Side-chain swaps in a minibinder against the phosphatase CheZ

Target, protein phosphatase CheZ from Gammaproteobacteria: MEVTPINRDLLLEKAQELIASLESPETSDEQLETQIDEINTFKDNQLFQELGKMTRDIHDSIMKFRMDSRISDLAETDIPDAKDRLEYVITMTEKAANTAMGVIEEGSPVAEKLSTEAGVLKAQWQKFRKRELSADELRSMGKDVETFFDESEVMMSRLLSGFTEILMAQDFQDLTGQIIRQVINLVDEIETNLVELIKIQGETQAKEEPAKEEEMKLDGPQVPGKETSDDVMKGQDDVDDLLASLGF

Starting minibinder, 63 residues: SENRRKAKKLVEKYPEFKEDYEEIVELEESGEASPITVKLEYARLFAKIAKFALDKYEEILSQ

The predicted pose of the binder on its target:
Amino acid sequence: MEVTPINRDLLLEKAQELIASLESPETSDEQLETQIDEINTFKDNQLFQELGKMTRDIHDSIMKFRMDSRISDLAETDIPDAKDRLEYVITMTEKAANTAMGVIEEGSPVAEKLSTEAGVLKAQWQKFRKRELSADELRSMGKDVETFFDESEVMMSRLLSGFTEILMAQDFQDLTGQIIRQVINLVDEIETNLVELIKIQGETQAKEEPAKEEEMKLDGPQVPGKETSDDVMKGQDDVDDLLASLGF
Amino acid sequence: SENRRKAKKLVEKYPEFKEDYEEIVELEESGEASPITVKLEYARLFAKIAKFALDKYEEILSQ
């Protein structure tokens, strides 16, 4: 039940009408009962109006308190945690990209050297088959063949190790996507809370505006939410694009 | 590529990253880098842009 002051002027008017009716011997009991019922209905209407107002005031206060608590959690815990996860992604993607590039840069010369040395030995072998090598040249070719076999084992091991490193870079791409998805969800929550905060502030100031123009100006660096709402909405679109570009 | 298209759209909103974007596009067009390397470079750019956006939001929420 609400506790609202009764409209005393209107009630006085009805009470004066009742008094005048009681002073008149012509007024019926039914007319008196109607006038009394009007006074009772006046009380019920006042209570309903004040209950509705009080309910709205309580709701607005609860929503403001919830938004302040969520804003504090976002600023003090959730955003710093997300920034730490993003720093990890930035560092590890740089490392993975440098590793993948290094494998190609090292592997290409290794493969080229092996191909070149095989070609030289193939030409010498063809000369041997045609009996075009001297005894000294044949001894030199035998030494070069031994060197080629020893180097080939090392070169192939290096290439295989490089292939393994590239495969591991693919596994990291999945973890990176998971972290970015978590950040996208956090940005969605930030934008939702900012929109709700702007809505609550607008409703609260509208209720107080007739008496509080100076306070609106003092709160009133232009409600950052109007400009911030545009940036927040643009940020959400950008985050959606970022998720889609990573295959999410 | 799809990553290039997405990155271009983001860089129009965040011009602070235009040089980073152009370096990755140049790397991609050169053909010298593997597709995995290029994908990782775009992922790194996206993470940098996301962190920049969170820095802005953190500033707003702290006011």

The site is a largely helical surface of CheZ, where nonpolar residues such as I71, L86, I90, A97 and L194 lie among the charged K83, E87, E94 and E191. The starting binder lays its third helix along this surface, while its first helix meets the target's C-terminal stretch. Every structure and binding outcome here comes from computation, and none has been measured.

Each mutant is built on the best design so far, called the template, and is compared with it. Swaps are always in the binder.

1. What does K56R, in helix 3, do to the starting design? Prediction: affinity rises in the model. K56 only grazes target D231, and R56 has no lasting contact with CheZ, so the contacts do not explain the gain. K56R enters the template.

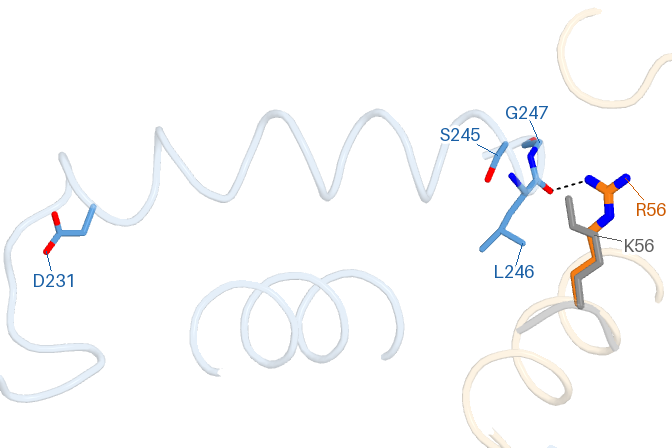
K56R near target D231, S245, L246 and G247, with the old side chain gray, the new one orange and target residues blue. Only one of the repeated predictions is pictured each time, with dashes for its possible hydrogen bonds; the text follows the consensus of the predictions, so the two can differ.

2. How does I36M, at the start of helix 3, fare? Prediction: the mutant underperforms badly in silico and is dropped. I36 rests against target Q170, whereas with methionine the binder cannot be placed reliably. A compact, branched side chain may fit here better than a long, flexible one.

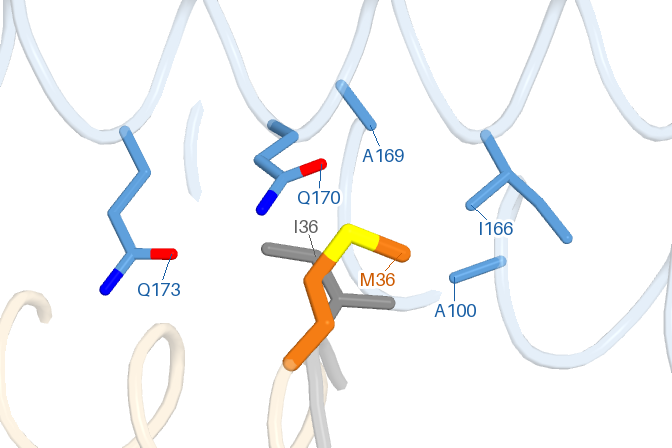
I36M with target A100, I166, A169, Q170 and Q173.

3. What follows from pairing L40F with A53L, both in helix 3? Prediction: computed binding is weaker. F40 keeps the leucine's contacts with target T93, A96 and A97 and adds A169, F172 and Q173. L53 reaches target D238, where alanine had no steady partner. The ring may crowd the site, or leucine may be a poor neighbor for a carboxylate, but the two effects cannot be separated. Neither swap is kept.

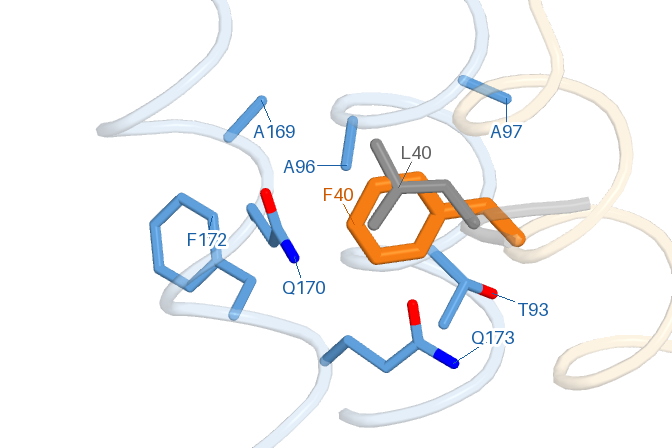
L40F among target T93, A96, A97, A169, F172 and Q173.

4. What happens with K13E in helix 1 and Y14W in the adjoining loop? Prediction: modelled affinity falls sharply. Neither original residue holds a steady target contact in the template, yet the mutant has no dependable binding arrangement. The contacts offer no explanation, and the template stands.

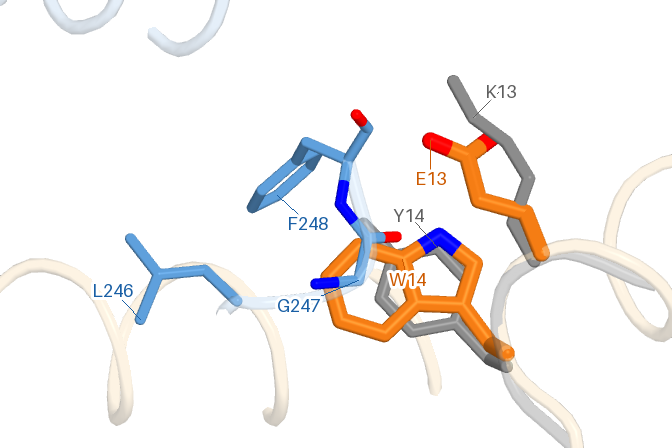
K13E and Y14W laid onto the template's pose, near target L246, G247 and F248.

5. And K13E alone? Prediction: expected binding is again far weaker. The binder's placement is again uncertain, so the charge reversal is enough to do the harm without Y14W. Repulsion from the target's acidic C-terminal region is a possible cause, though no lost contact shows it. K13 stays.

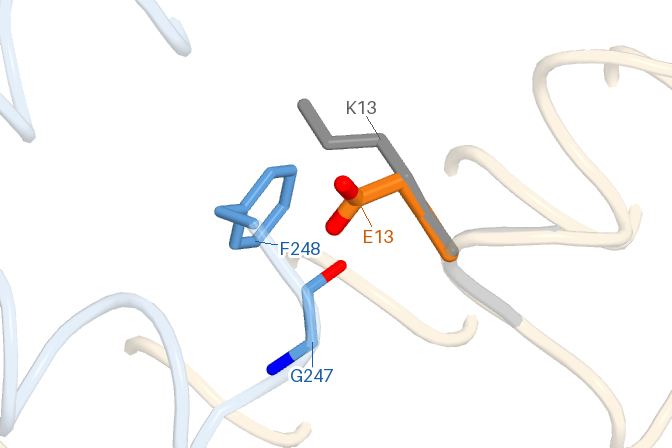
K13E laid onto the template's pose, near target G247 and F248.

6. How do K39T and I60E, toward opposite ends of helix 3, compare with the template? Prediction: the pair underperforms in silico. K39 lies against target Q173, which the shorter threonine hardly reaches, and position 60 only brushes target L194 before and after. The binder shifts, and its I36 leaves target Q170. Losing the lysine's reach may matter, but so may the new negative charge. Both swaps are discarded.

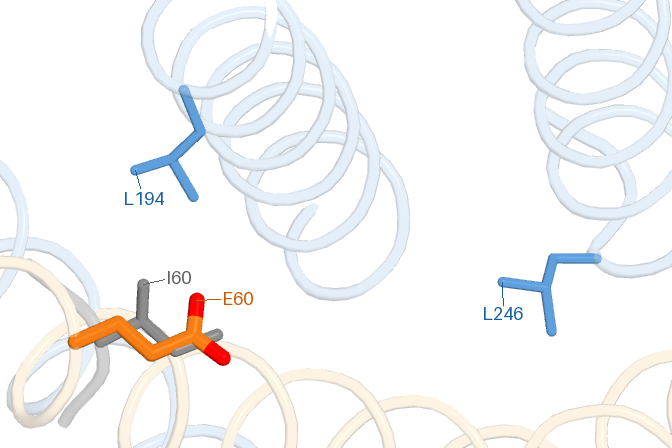
I60E with target L194 and L246.

7. What is the effect of A47M, midway along helix 3? Prediction: there is a large fall in computed affinity. A47 sits against target V89 and I90, and with methionine no convincing complex emerges. The helices probably approach too closely here for much more than a methyl group, so alanine remains.

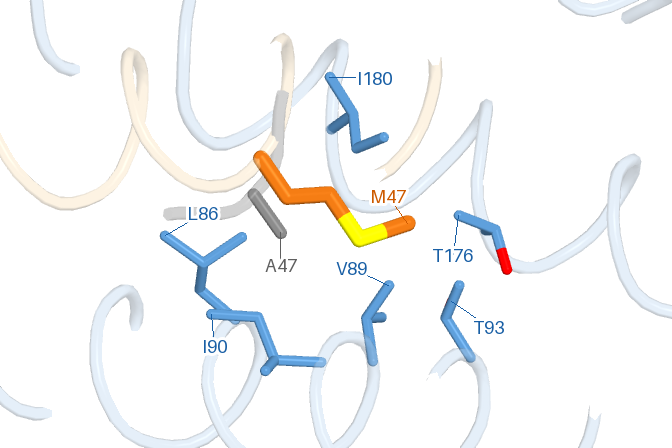
A47M among target L86, V89, I90, T93, T176 and I180.

8. What about A43Q, one turn earlier? Prediction: modelled binding is stronger. Alanine only skims target T93, T176 and I180. Glutamine hydrogen-bonds to target T176 and the backbone of Q173, and leans on I180. Binder I36 and L40 also gain contact with Q173. The amide appears to span a gap and find polar partners across it. A43Q joins K56R in the template.

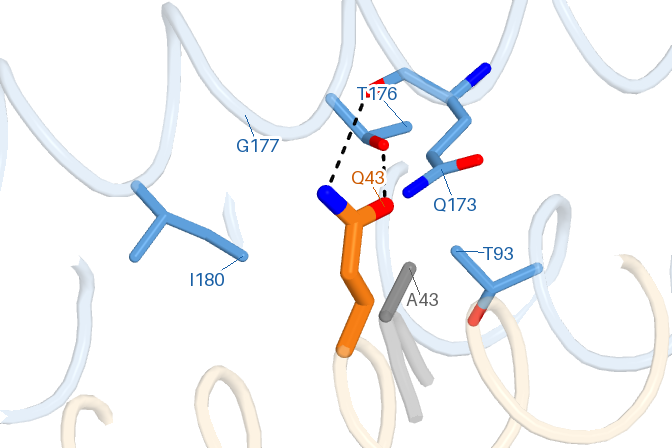
A43Q with target T93, Q173, T176, G177 and I180.

9. What does R44K, exchanging one positive residue for another in helix 3, bring? Prediction: affinity falls in the model. Arginine lies across target I90, T93 and E94, while lysine retains T93 and E94 but misses I90. Binder T37 also loses target A97, and binder A47 loses target V89. Since the charge is unchanged, arginine's length and broad guanidinium group seem to count. R44 is retained.

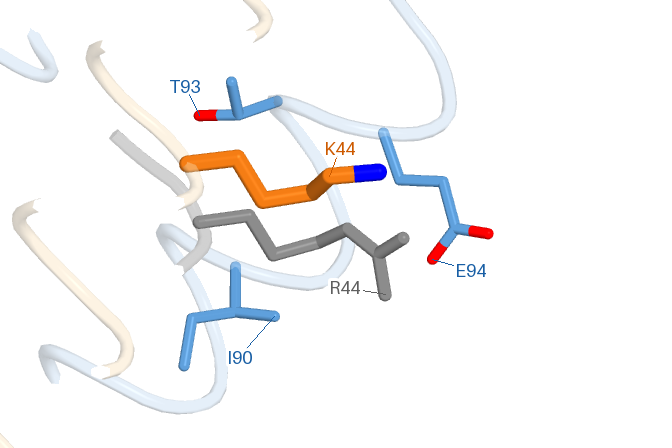
R44K with target I90, T93 and E94.

10. Where do L40V and D55L, both in helix 3, leave the design? Prediction: computed binding is weaker. L40 touches target T93, A96, A97 and Q173, of which valine reaches only A97. D55 forms a salt bridge with target K83, which leucine merely grazes. The binder shifts and makes new contacts, including a salt bridge from its K13 to target E191, but these apparently do not compensate. Either swap could be responsible, and neither is kept.

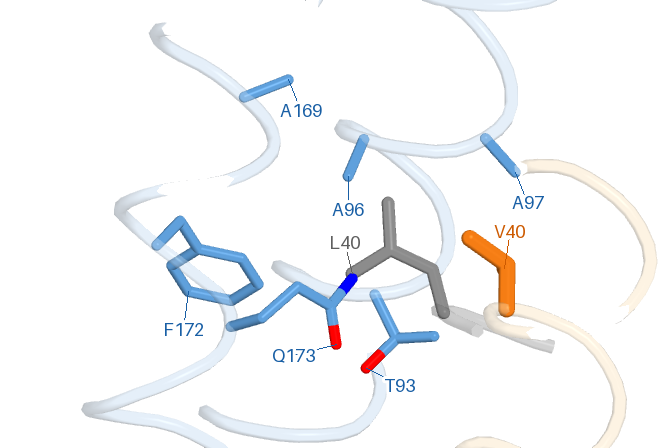
L40V among target T93, A96, A97, A169, F172 and Q173.

11. What comes of K6I in helix 1 with L61F near the end of helix 3? Prediction: the mutant underperforms by a wide margin in silico. Isoleucine gives up the lysine's contact with target S245. F61 keeps the leucine's target partners, I71, L74 and L194, and adds A75, I79 and I190, but binder I36, T37 and A47 each lose a contact. The ring might disturb the seating of the helix, although its effect is not isolated. The template is unchanged.

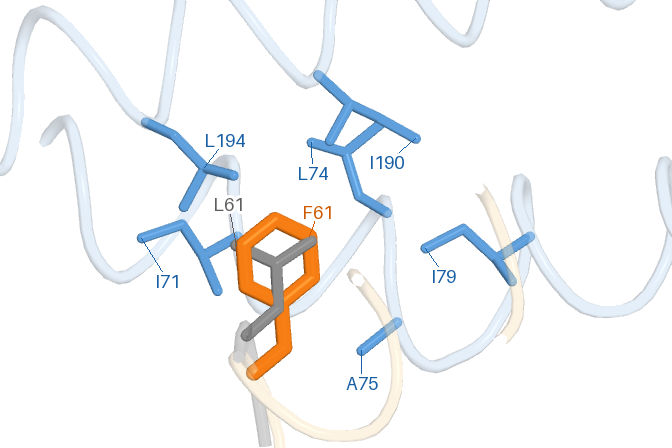
L61F among target I71, L74, A75, I79, I190 and L194.

12. How does helix 3 respond to L40I with L61D? Prediction: expected affinity falls steeply, and the mutant is set aside. In the template, L40 meets target T93, A96, A97 and Q173, and L61 meets target I71, L74 and L194. The mutant cannot be positioned with confidence. A carboxylate in that last, nonpolar patch would plausibly be costly, though isoleucine's different branching may contribute.

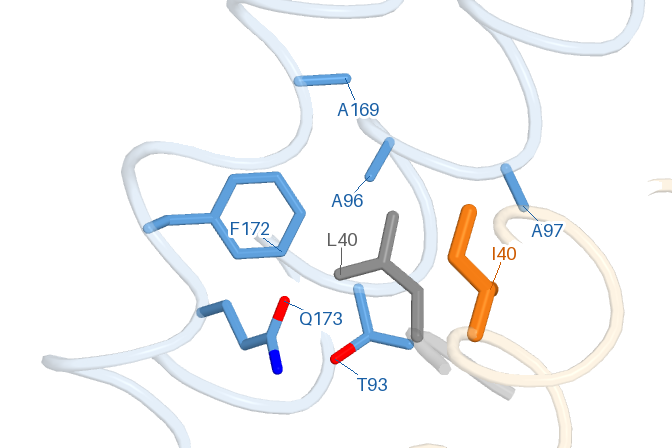
L40I among target T93, A96, A97, A169, F172 and Q173.

13. What does K6F do by itself? Prediction: modelled binding is weaker. Like isoleucine, phenylalanine loses target S245 and finds no steady replacement. As in mutant 11, binder I36 loses target Q173 and binder T37 loses target A97, so those losses do not require L61F. This position seems to suit a flexible, charged side chain better than a hydrophobic one. K6 stays.

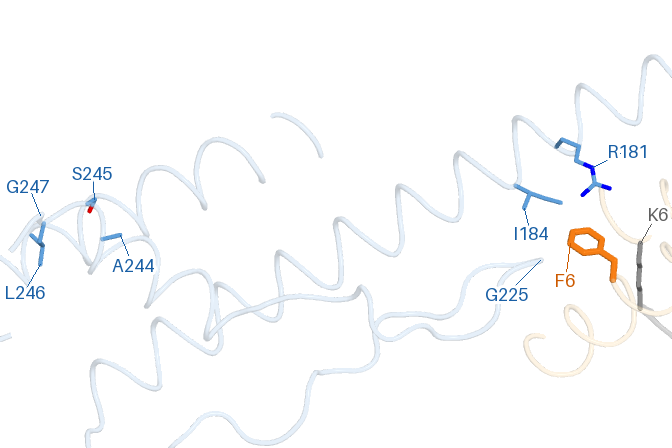
K6F with target R181, I184, A244, S245, L246 and G247.

14. What if the middle of helix 3 takes a charge, with A47K? Prediction: computed binding is much weaker. Lysine keeps the alanine's contact with target I90, reaches T176 and hydrogen-bonds to T93, but loses V89. The binder moves, and its I36 and T37 come away from target Q170, Q173 and A97. Together with A47M, this suggests too little room for a long side chain, charged or not. A47 stays.

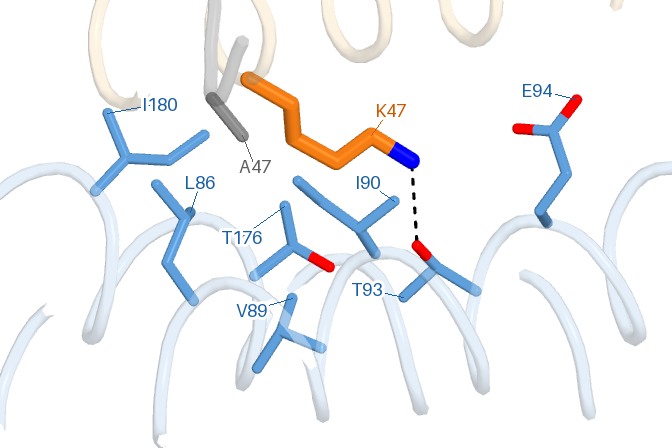
A47K among target L86, V89, I90, T93, E94, T176 and I180.

15. What results from S34P, in the loop before helix 3, with K51L in the helix itself? Prediction: the mutant outperforms the template in silico. Serine touches only target I104, while proline also covers A100 and M101. Nearby, binder A33 meets target M101, and binder T37 hydrogen-bonds to the backbone of target A97. L51 gives up the lysine's salt bridge with target E87, keeps L86 and gains K83. Proline may stiffen the loop, and both swaps offer nonpolar surface, but neither can be credited alone. Both are carried forward.

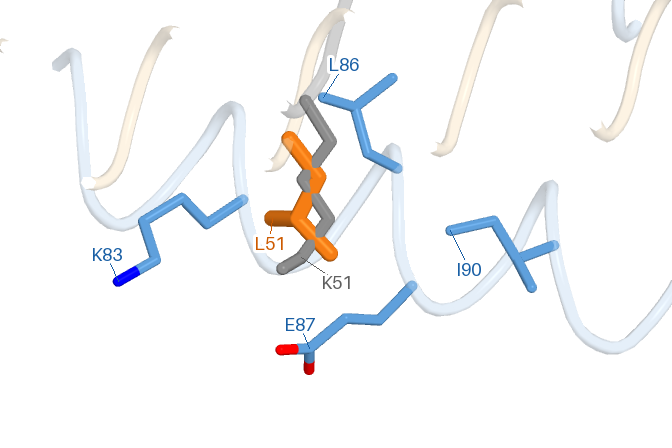
K51L with target K83, L86, E87 and I90.

16. How does an aromatic ring serve in helix 3, with R44Y? Prediction: modelled affinity falls. Tyrosine still lies against target I90 and E94, but the arginine's contact with T93 and its salt bridge with E94 are gone. Binder T37 also loses its hydrogen bond to target A97. Read alongside R44K, this suggests that arginine supplies both a useful shape and a useful charge. The swap is not kept.

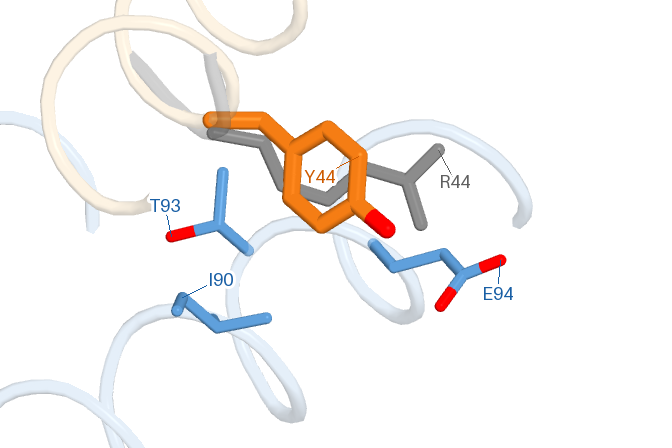
R44Y with target I90, T93 and E94.

The best design carries S34P, A43Q, K51L and K56R. Its interface is modelled with confidence, and its predicted binding is far stronger than that of the start.

Final sequence: SENRRKAKKLVEKYPEFKEDYEEIVELEESGEAPPITVKLEYQRLFAKIALFALDRYEEILSQ

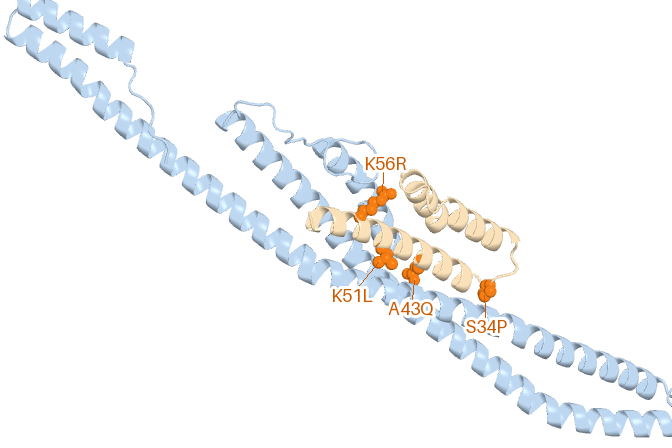
The whole final complex, with CheZ pale blue, the binder pale orange and the side chains changed by S34P, A43Q, K51L and K56R as orange spheres.

Against CheZ, the predictions favor a long helix whose nonpolar side chains match the available space: branched I36 by target Q170, small A47 against target I90, and leucines at 40 and 61, although those two were only replaced alongside other swaps. They also favor the combination of P34 by target A100, M101 and I104 with L51 by target L86.

Polar residues are favored where they reach a partner. Binder Q43 hydrogen-bonds to target Q173 and T176, and binder R44 pairs with target E94. In the final model, binder D55 and E58 also form salt bridges with target K83, and binder Y57 hydrogen-bonds to target E191. Lysines at binder positions 6 and 13 and arginine at 56 are preferred despite little direct contact. The predictions argue against long side chains at 47, methionine at 36, glutamate at 13, hydrophobic residues at 6, and lysine or tyrosine at 44, and against adding bulk merely to touch more of the target.